Engineer: The target is an antibiotic biosynthesis monooxygenase from Terriglobia.

Target sequence: MYGLIAKLTAVSGLRDELIKILEEGTRNMPGCRSYIVAKDAAEVNVVWVTEIWDSEASHQASLSLPAVKDAVGQAKPLVAGFERVAVTNPVGGVGFPSSD

Starting nanobody, numbered sequentially: QVQLQESGGGLVQAGGSLRLSCAASGTTVSENTNGWYRQAPGKERELVASITSGGKTLYADSVKGRFTISRDNAKNTVYLQMNSLKPEDTAVYYCAVHEYSPRDYFGGGQYWGQGTQVTVSS

Computed backbone of the complex, before any changes:
């Protein structure tokens, strides 16, 4: 599996709108096992995204999905900073997404 | 190589209207997200309106129902129609183009115009 941990910094005052766009745009992505959007507990403009994918290829393919491209296009004016904090190979744990 | 030129600013009385234009070269406005931002003296630049390549719009709450973002793809130009102007709308207005990146979408280029002054007198 292919995992991503990203930090997004929203333009001041627009974190909730950014979260809404991310949640709505990522609801149906083939090969996505988990897509978790979280508010940073301390920094009011920071959002964390933790992703688990079947493969790097399935993640790359998602960038071409019309819903994802539209969500990214809406989000770009709201993002002041972006950092891919880690690339991982998820192996298991409580709540680990199952395959069918 | 990307150049954005704003025009259409000026002095207007409260309740009046202005139409801002942003002519683009070196990029195609219809393929990217376009935005209008404004900055008043002593304040941070704020998003006013945006439009995606698919035509979906977003407006700041302070301008909803008064401002309309649009574009003319043939002229490669983005517009901001500003109606029912208030003194609080006084700012320098900037257009921006947020280019799509095939890698991460958030890693694409961001380009700004030089700004155009809008002054709304009471």
């Amino acid at each position: 599996m292919y995992g991503l941990i990203a930090k997004l910094t929203a333009v001041s005052g627009l974190r909730d709108e950014l979260i809404k766009i991310l949640e709505e745009g990522t609801r149906n992505m083939p090969g996505c096992r988990s897509y978790i959007v979280a508010k940073d507990a301390a920094e009011v403009n920071v959002v964390w995204v933790t992703e688990i994918w079947d493969s790097e290829a399935s993640h790359q393919a998602s960038l071409s999905l019309p819903a994802v491209k539209d969500a990214v296009g809406q989000a770009k004016p709201l993002v002041a900073g972006f950092e891919r904090v880690a690339v991982t190979n998820p192996v298991g744990g409580v709540g680990f997404p199952s395959s069918d | 190589q990307v150049q954005l030129q704003e025009s259409g600013g000026g002095l207007v009385q409260a309740g009046g209207s202005l139409r801002l234009s942003c002519a683009a070269s070196g990029t195609t406005v219809s393929e990217n997200t376009n935005g209008w931002y404004r900055q008043a003296p002593g304040k941070e630049r704020e998003l006013v309106a945006s439009i995606t390549s698919g035509g979906k719009t977003l407006y700041a709450d302070s301008v909803k129902g008064r401002f309309t973002i649009s574009r003319d793809n043939a002229k490669n130009t983005v517009y901001l129609q500003m109606n029912s102007l208030k003194p609080e709308d006084t700012a320098v207005y900037y257009c921006a183009v947020h280019e799509y990146s095939p890698r991460d979408y958030f890693g694409g280029g961001q380009y700004w115009g030089q700004g155009t002054q809008v002054t709304v007198s009471s």

Analyst: All structures and binding effects here are computed predictions, with no laboratory measurement behind them.

Engineer: What happens with T52H+F106Y, in the binder's CDR2 and CDR3?

Analyst: Predicted affinity is about the same, so the starting design remains the incumbent. His52 keeps threonine's hydrogen bond to target Asp70. Tyr106 occupies much the same hydrophobic pocket as phenylalanine, beside target Leu8, Val79 and Phe82, trading Leu22 for Val72. Keeping an aromatic ring may explain the tolerance.

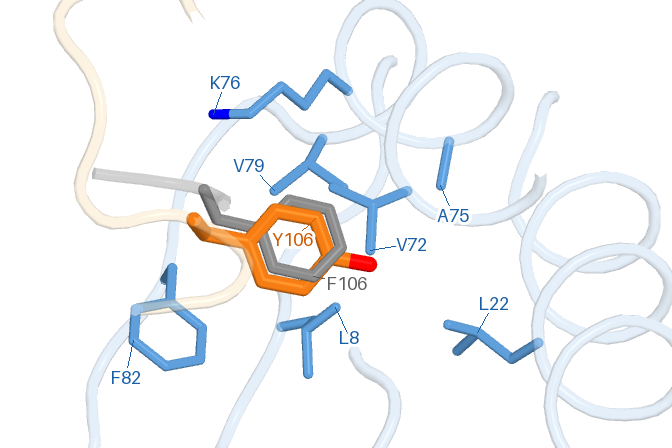
F106Y near target Leu8, Leu22, Val79 and Phe82, with the old side chain gray, the new one orange and target residues blue. Throughout, dashed lines are the polar contacts of just the one model drawn; only those that persist from model to model count as bonds in the text.

Engineer: And L58T+D104K, in CDR2 and CDR3?

Analyst: That comes out behind in the prediction. The shorter Thr58 loses leucine's contact with target Glu17. Lys104 gives up aspartate's salt bridge to target Arg84 and its packing against Phe82. A positive charge may be unwelcome near that arginine, though either edit could be responsible.

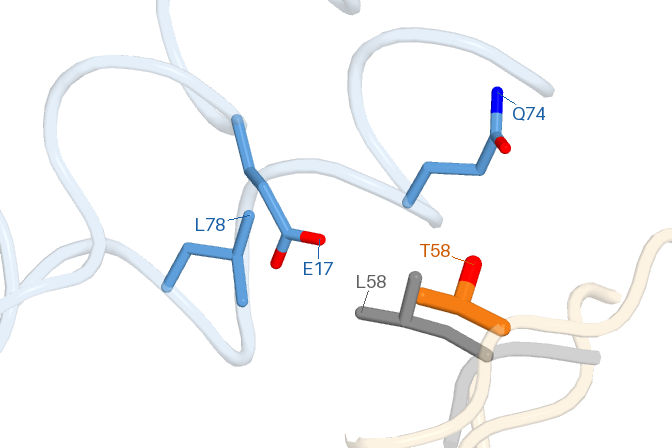
L58T with target Glu17, Gln74 and Leu78.

Engineer: How does T52S+D104Q fare?

Analyst: It is level with the incumbent in the prediction and is not kept. Ser52 still offers a hydroxyl to target Asp70, while the neutral Gln104 has no lasting contact. The salt bridge to target Arg84 therefore looks dispensable, at least in this pairing.

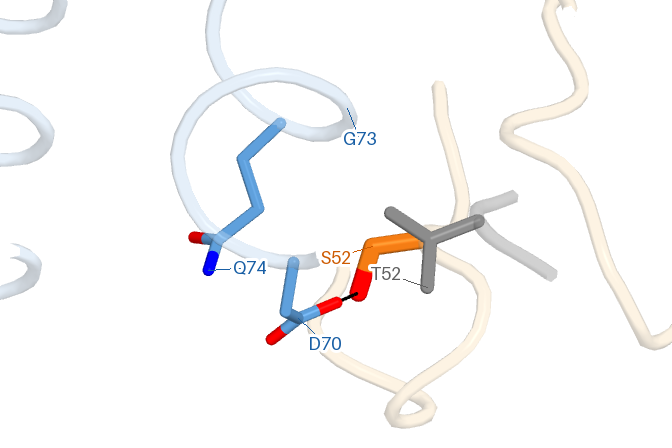
T52S with target Asp70, Gly73 and Gln74.

Engineer: What about P102K+Q110R, both in CDR3?

Analyst: The pair is expected to enhance affinity, and this design becomes the incumbent. Lys102 retains proline's backbone hydrogen bond to target Gln60. Where Gln110 has no stable partner, the longer arginine donates hydrogen bonds to the target backbone at Val79 and Ala80. Those bonds are a plausible cause, but the edits are not separated here.

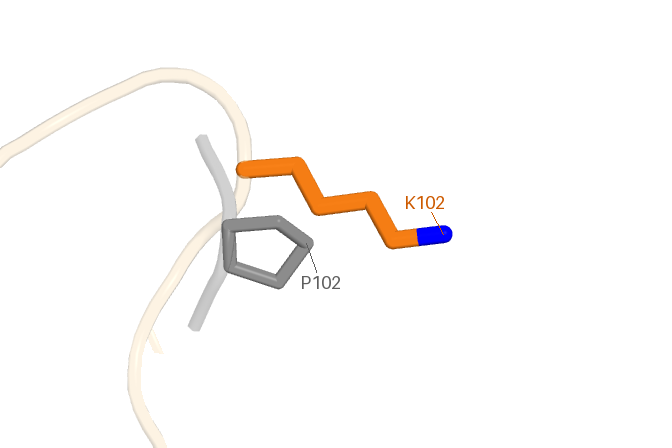
P102K, with no target residue near enough to be drawn.

Engineer: What does H98E+F106I do in the same loop?

Analyst: Predicted affinity is far lower. Glu98 keeps histidine's contact with target Lys76 but loses Pro77. Ile106 no longer reaches target Leu8, Leu22, Val72 or Ala75. Hydrophobicity alone may be insufficient for a pocket that takes a broad ring, although the new charge at binder position 98 could also hurt.

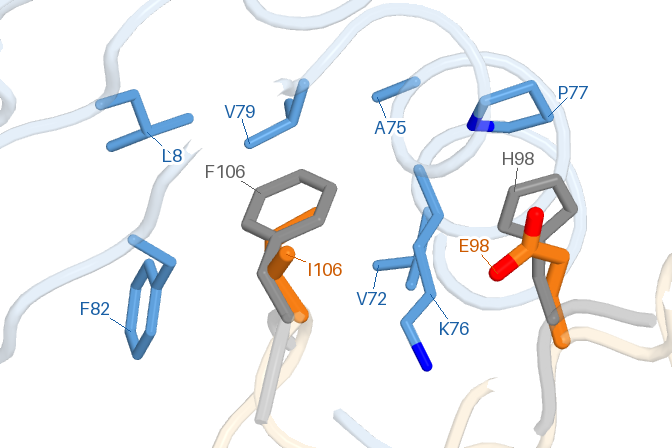
H98E+F106I with target Leu8, Lys76, Pro77 and Phe82.

Engineer: And R103L+Y105M, also in CDR3?

Analyst: That is expected to reduce affinity. Binder position 103 only grazes the target with either side chain. Met105 still rests against target Leu63 and Val72, but tyrosine's contact with Val68 and hydrogen bond to Ser62 disappear, along with a backbone bond to Lys76. The losses point tentatively to the tyrosine edit.

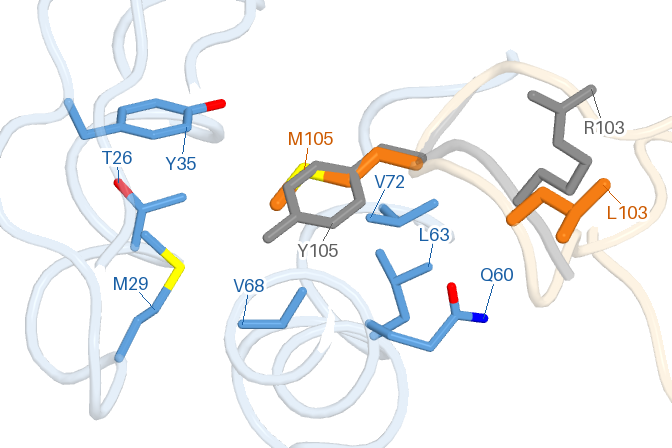
R103L+Y105M with target Gln60, Leu63, Val68 and Val72.

Engineer: How about K56Y+G107A, in CDR2 and CDR3?

Analyst: The design falls behind in the prediction. Lys56 lies against target Gln74, whereas tyrosine lies against Asp70. Binder position 107 has little contact either way, but binder Tyr100 loses packing with target Gly73 and Lys76. Replacing a flexible glycine might reshape CDR3, though the contacts do not settle the cause.

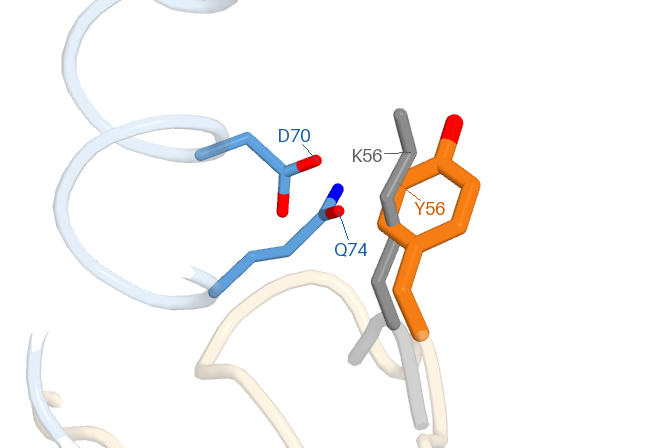
K56Y with target Asp70 and Gln74.

Engineer: What comes of H98S+F106G?

Analyst: A large drop in predicted affinity. Ser98 loses target Pro77, and Gly106, having no side chain, vacates the pocket and merely brushes target Lys76 and Phe82. New hydrogen bonds to Lys76 elsewhere do not compensate. An empty pocket is a likely cause, but binder His98 is again replaced at the same time.

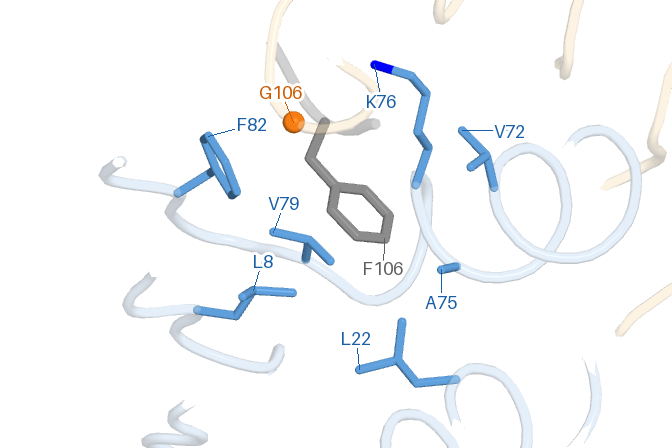
F106G with target Leu8, Leu22, Val79 and Phe82.

Engineer: And R103S+D104V?

Analyst: Predicted affinity is lower. Ser103 is as peripheral as the arginine it replaces, while Val104 loses target Phe82 and the salt bridge to Arg84. Since the design with Gln104 tolerates those losses, the branched, nonpolar valine or the neighbouring edit may matter more than the missing bridge.

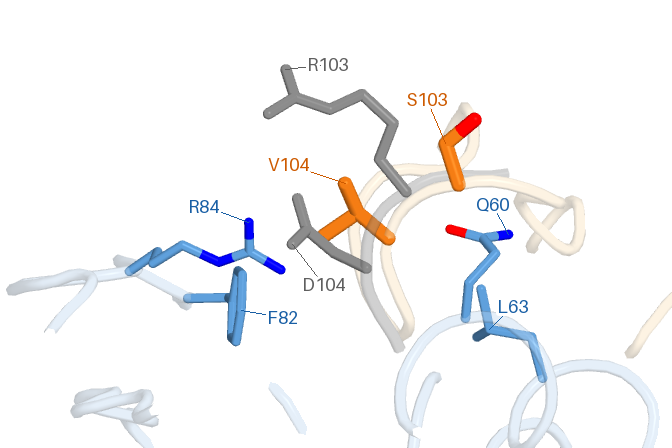
R103S+D104V with target Gln60, Leu63, Phe82 and Arg84.

Engineer: Where does D104W+Y105S land?

Analyst: Behind the incumbent in the prediction. Trp104 lies against target Arg84 but cannot form a salt bridge. The small Ser105 only skims target Leu63 and Val72 and lacks the tyrosine's hydrogen bonds. Together with the methionine design, this suggests that tyrosine suits binder position 105, though neither isolates it.

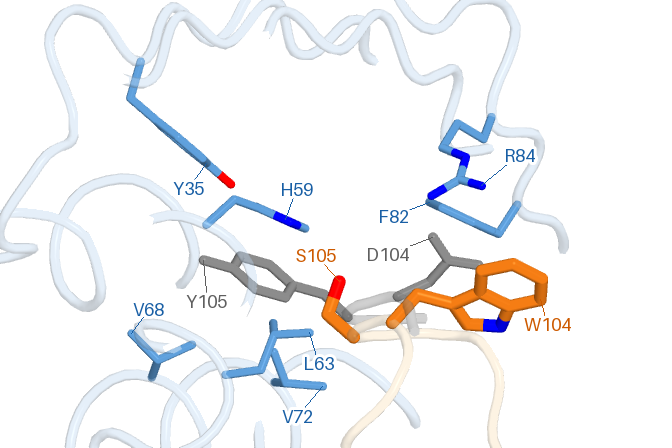
D104W+Y105S with target Leu63, Val72, Phe82 and Arg84.

Engineer: What about Y100D+K102Y, earlier in CDR3?

Analyst: These edits are expected to reduce affinity. Asp100 gains salt bridges to target Lys69 and Lys76 but gives up tyrosine's packing across Lys69, Val72, Gly73 and Lys76. Tyr102 preserves the backbone bond to target Gln60. Charged groups must shed water to pair, so the bridges may not repay the lost ring.

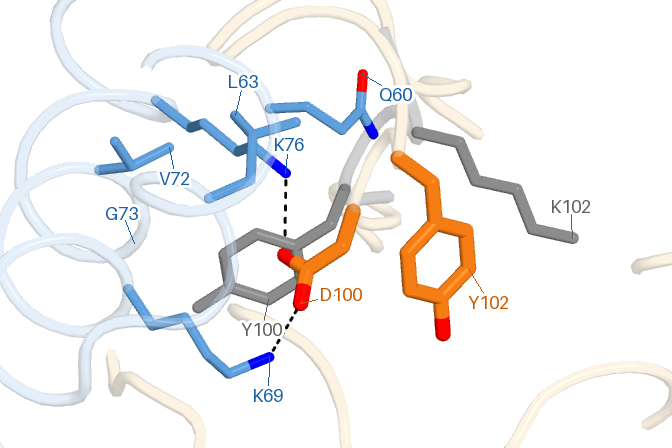
Y100D+K102Y with target Gln60, Lys69, Val72 and Lys76.

Engineer: How does T33S+L58I+F106W+G108A do, spanning all three CDRs?

Analyst: It comes out ahead in the prediction and becomes the incumbent. Ser33 keeps threonine's hydrogen bond to the backbone of target Gly73. Ile58 exchanges a faint touch of target Glu17 for hydrophobic packing against Leu78. Trp106 meets the same pocket residues with a larger ring, and Ala108 adds a backbone hydrogen bond to target Lys76. No single edit can claim the gain.

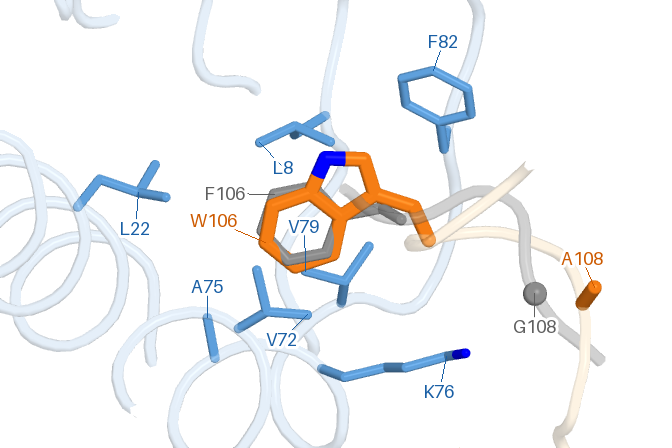
F106W+G108A with target Leu8, Leu22, Lys76 and Phe82.

Engineer: And W106L+R110Y?

Analyst: Predicted affinity is lower. Of tryptophan's pocket contacts, Leu106 keeps only target Lys76 and Phe82. Tyr110 still bonds to the target backbone at Lys76 but loses arginine's bond to Val79. Like isoleucine, leucine seems to underfill the pocket, although the tyrosine may contribute.

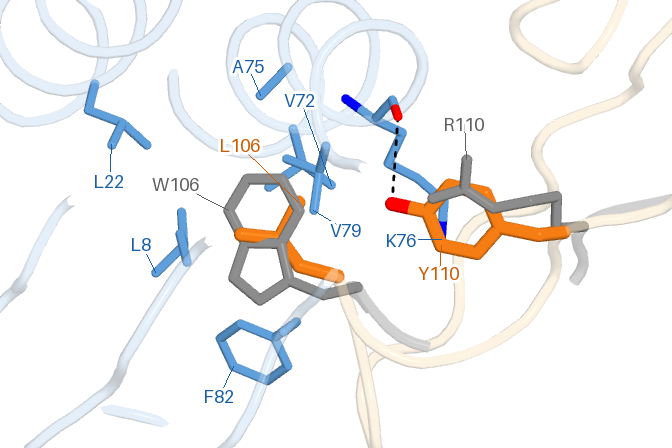
W106L+R110Y with target Leu8, Lys76, Val79 and Phe82.

Engineer: What about W106F+R110Q, restoring two starting residues?

Analyst: The prediction is essentially unchanged, and the incumbent stays. Phe106 reaches all the residues that tryptophan does, while Gln110 loses the bonds to the target backbone at Lys76 and Val79. This cautions against crediting tryptophan or arginine alone for the earlier gains.

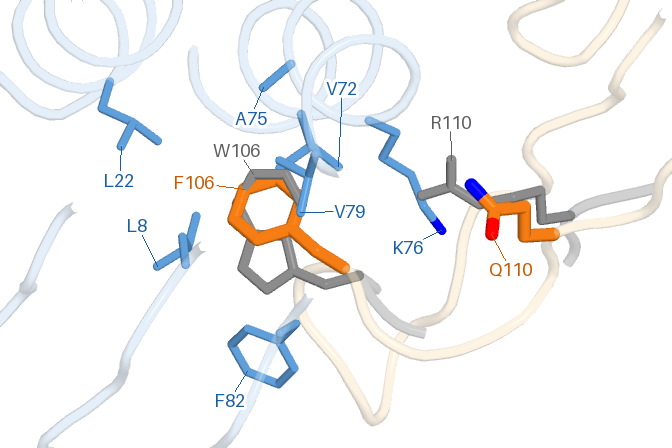
W106F+R110Q with target Leu22, Lys76, Val79 and Phe82.

Engineer: And S33T+K102P, restoring two others?

Analyst: Predicted affinity holds steady, and neither edit is carried forward. Thr33 makes the same contacts as serine with target Gly73 and Pro77. Pro102 still touches target Leu63 but loses lysine's hydrogen bond to Ser64, which apparently matters little here.

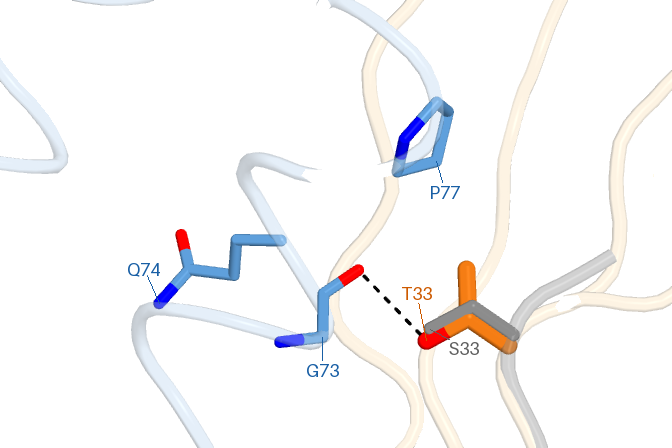
S33T with target Gly73, Gln74 and Pro77.

Engineer: What happens with S33T+R110W?

Analyst: It comes out far behind in the prediction. Thr33 again preserves its contacts, so suspicion falls on Trp110, which leans against target Lys76 without arginine's hydrogen bonds to the backbone. Glutamine also lacks those bonds in a design that ties, so tryptophan's bulk may be the problem. The contacts do not explain the size of the drop.

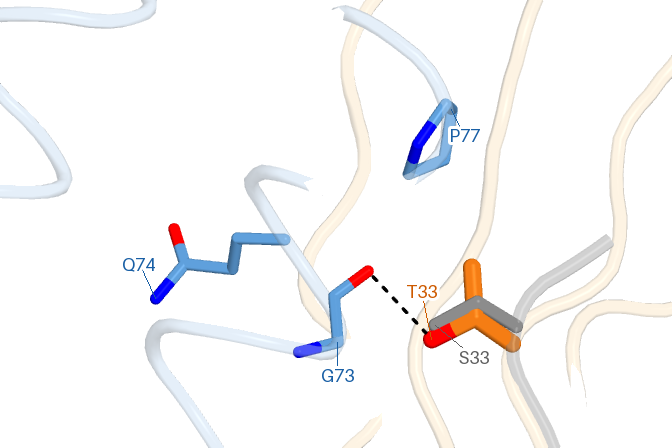
S33T beside target Gly73, Gln74 and Pro77.

Engineer: How about T52S+K56F, both in CDR2?

Analyst: Predicted affinity is higher, making this the incumbent. Both positions keep their contact with target Gln74, although Phe56 gives up lysine's salt bridge to target Asp70. Elsewhere, binder Tyr105 gains a hydrogen bond to target Arg84. A flat ring may cover Gln74 well, whereas the earlier Tyr56 sits against Asp70, but neither edit is isolated.

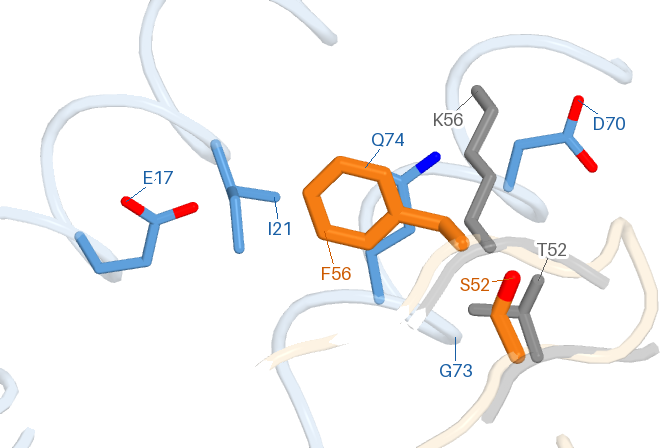
T52S+K56F with target Glu17, Ile21, Asp70 and Gln74.

Engineer: Which design is best overall?

Analyst: This incumbent, carrying T33S+T52S+K56F+L58I+P102K+F106W+G108A+Q110R. Its predicted affinity is far higher than the starting design's, and its interface is modelled with confidence.

Final sequence: QVQLQESGGGLVQAGGSLRLSCAASGTTVSENSNGWYRQAPGKERELVASISSGGFTIYADSVKGRFTISRDNAKNTVYLQMNSLKPEDTAVYYCAVHEYSKRDYWGAGRYWGQGTQVTVSS

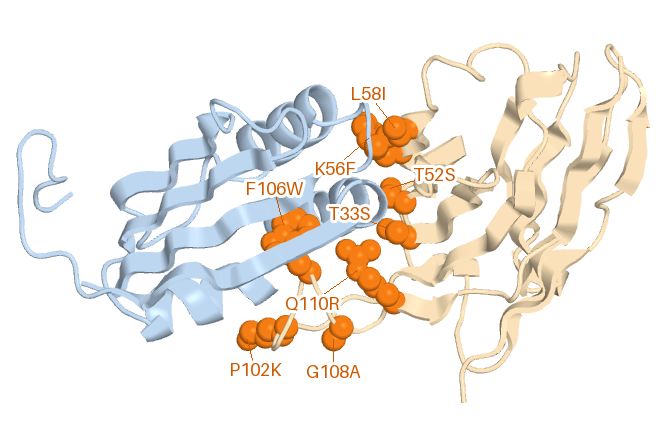
The final complex, with the target pale blue, the binder pale orange and side chains that differ from the start as orange spheres.

Engineer: What does this target want from a binder?

Analyst: The predictions favor an aromatic ring at binder position 106, filling the pocket around target Leu8, Leu22, Val79 and Phe82. Tryptophan and phenylalanine both fit, and tyrosine appears tolerated. They also favor keeping binder Tyr100 and Tyr105 against the target surface around Leu63, Lys69 and Val72, and binder His98 against target Lys76 and Pro77.

Around that core, the favored binder has serine or threonine at 33, Ser52 and Phe56 against target Gln74, Ile58 against target Leu78, and Ala108 and Arg110 hydrogen bonding to target Lys76. Binder position 102 accepts lysine or proline, and glutamine appears acceptable at 104 and 110.

Because the edits come in groups, each preference is an inference. On that basis, the predictions argue against glycine or aliphatic side chains at binder position 106, replacing His98 or the tyrosines at 100 and 105, lysine or hydrophobic residues at 104, and bulky aromatics at 110, especially tryptophan.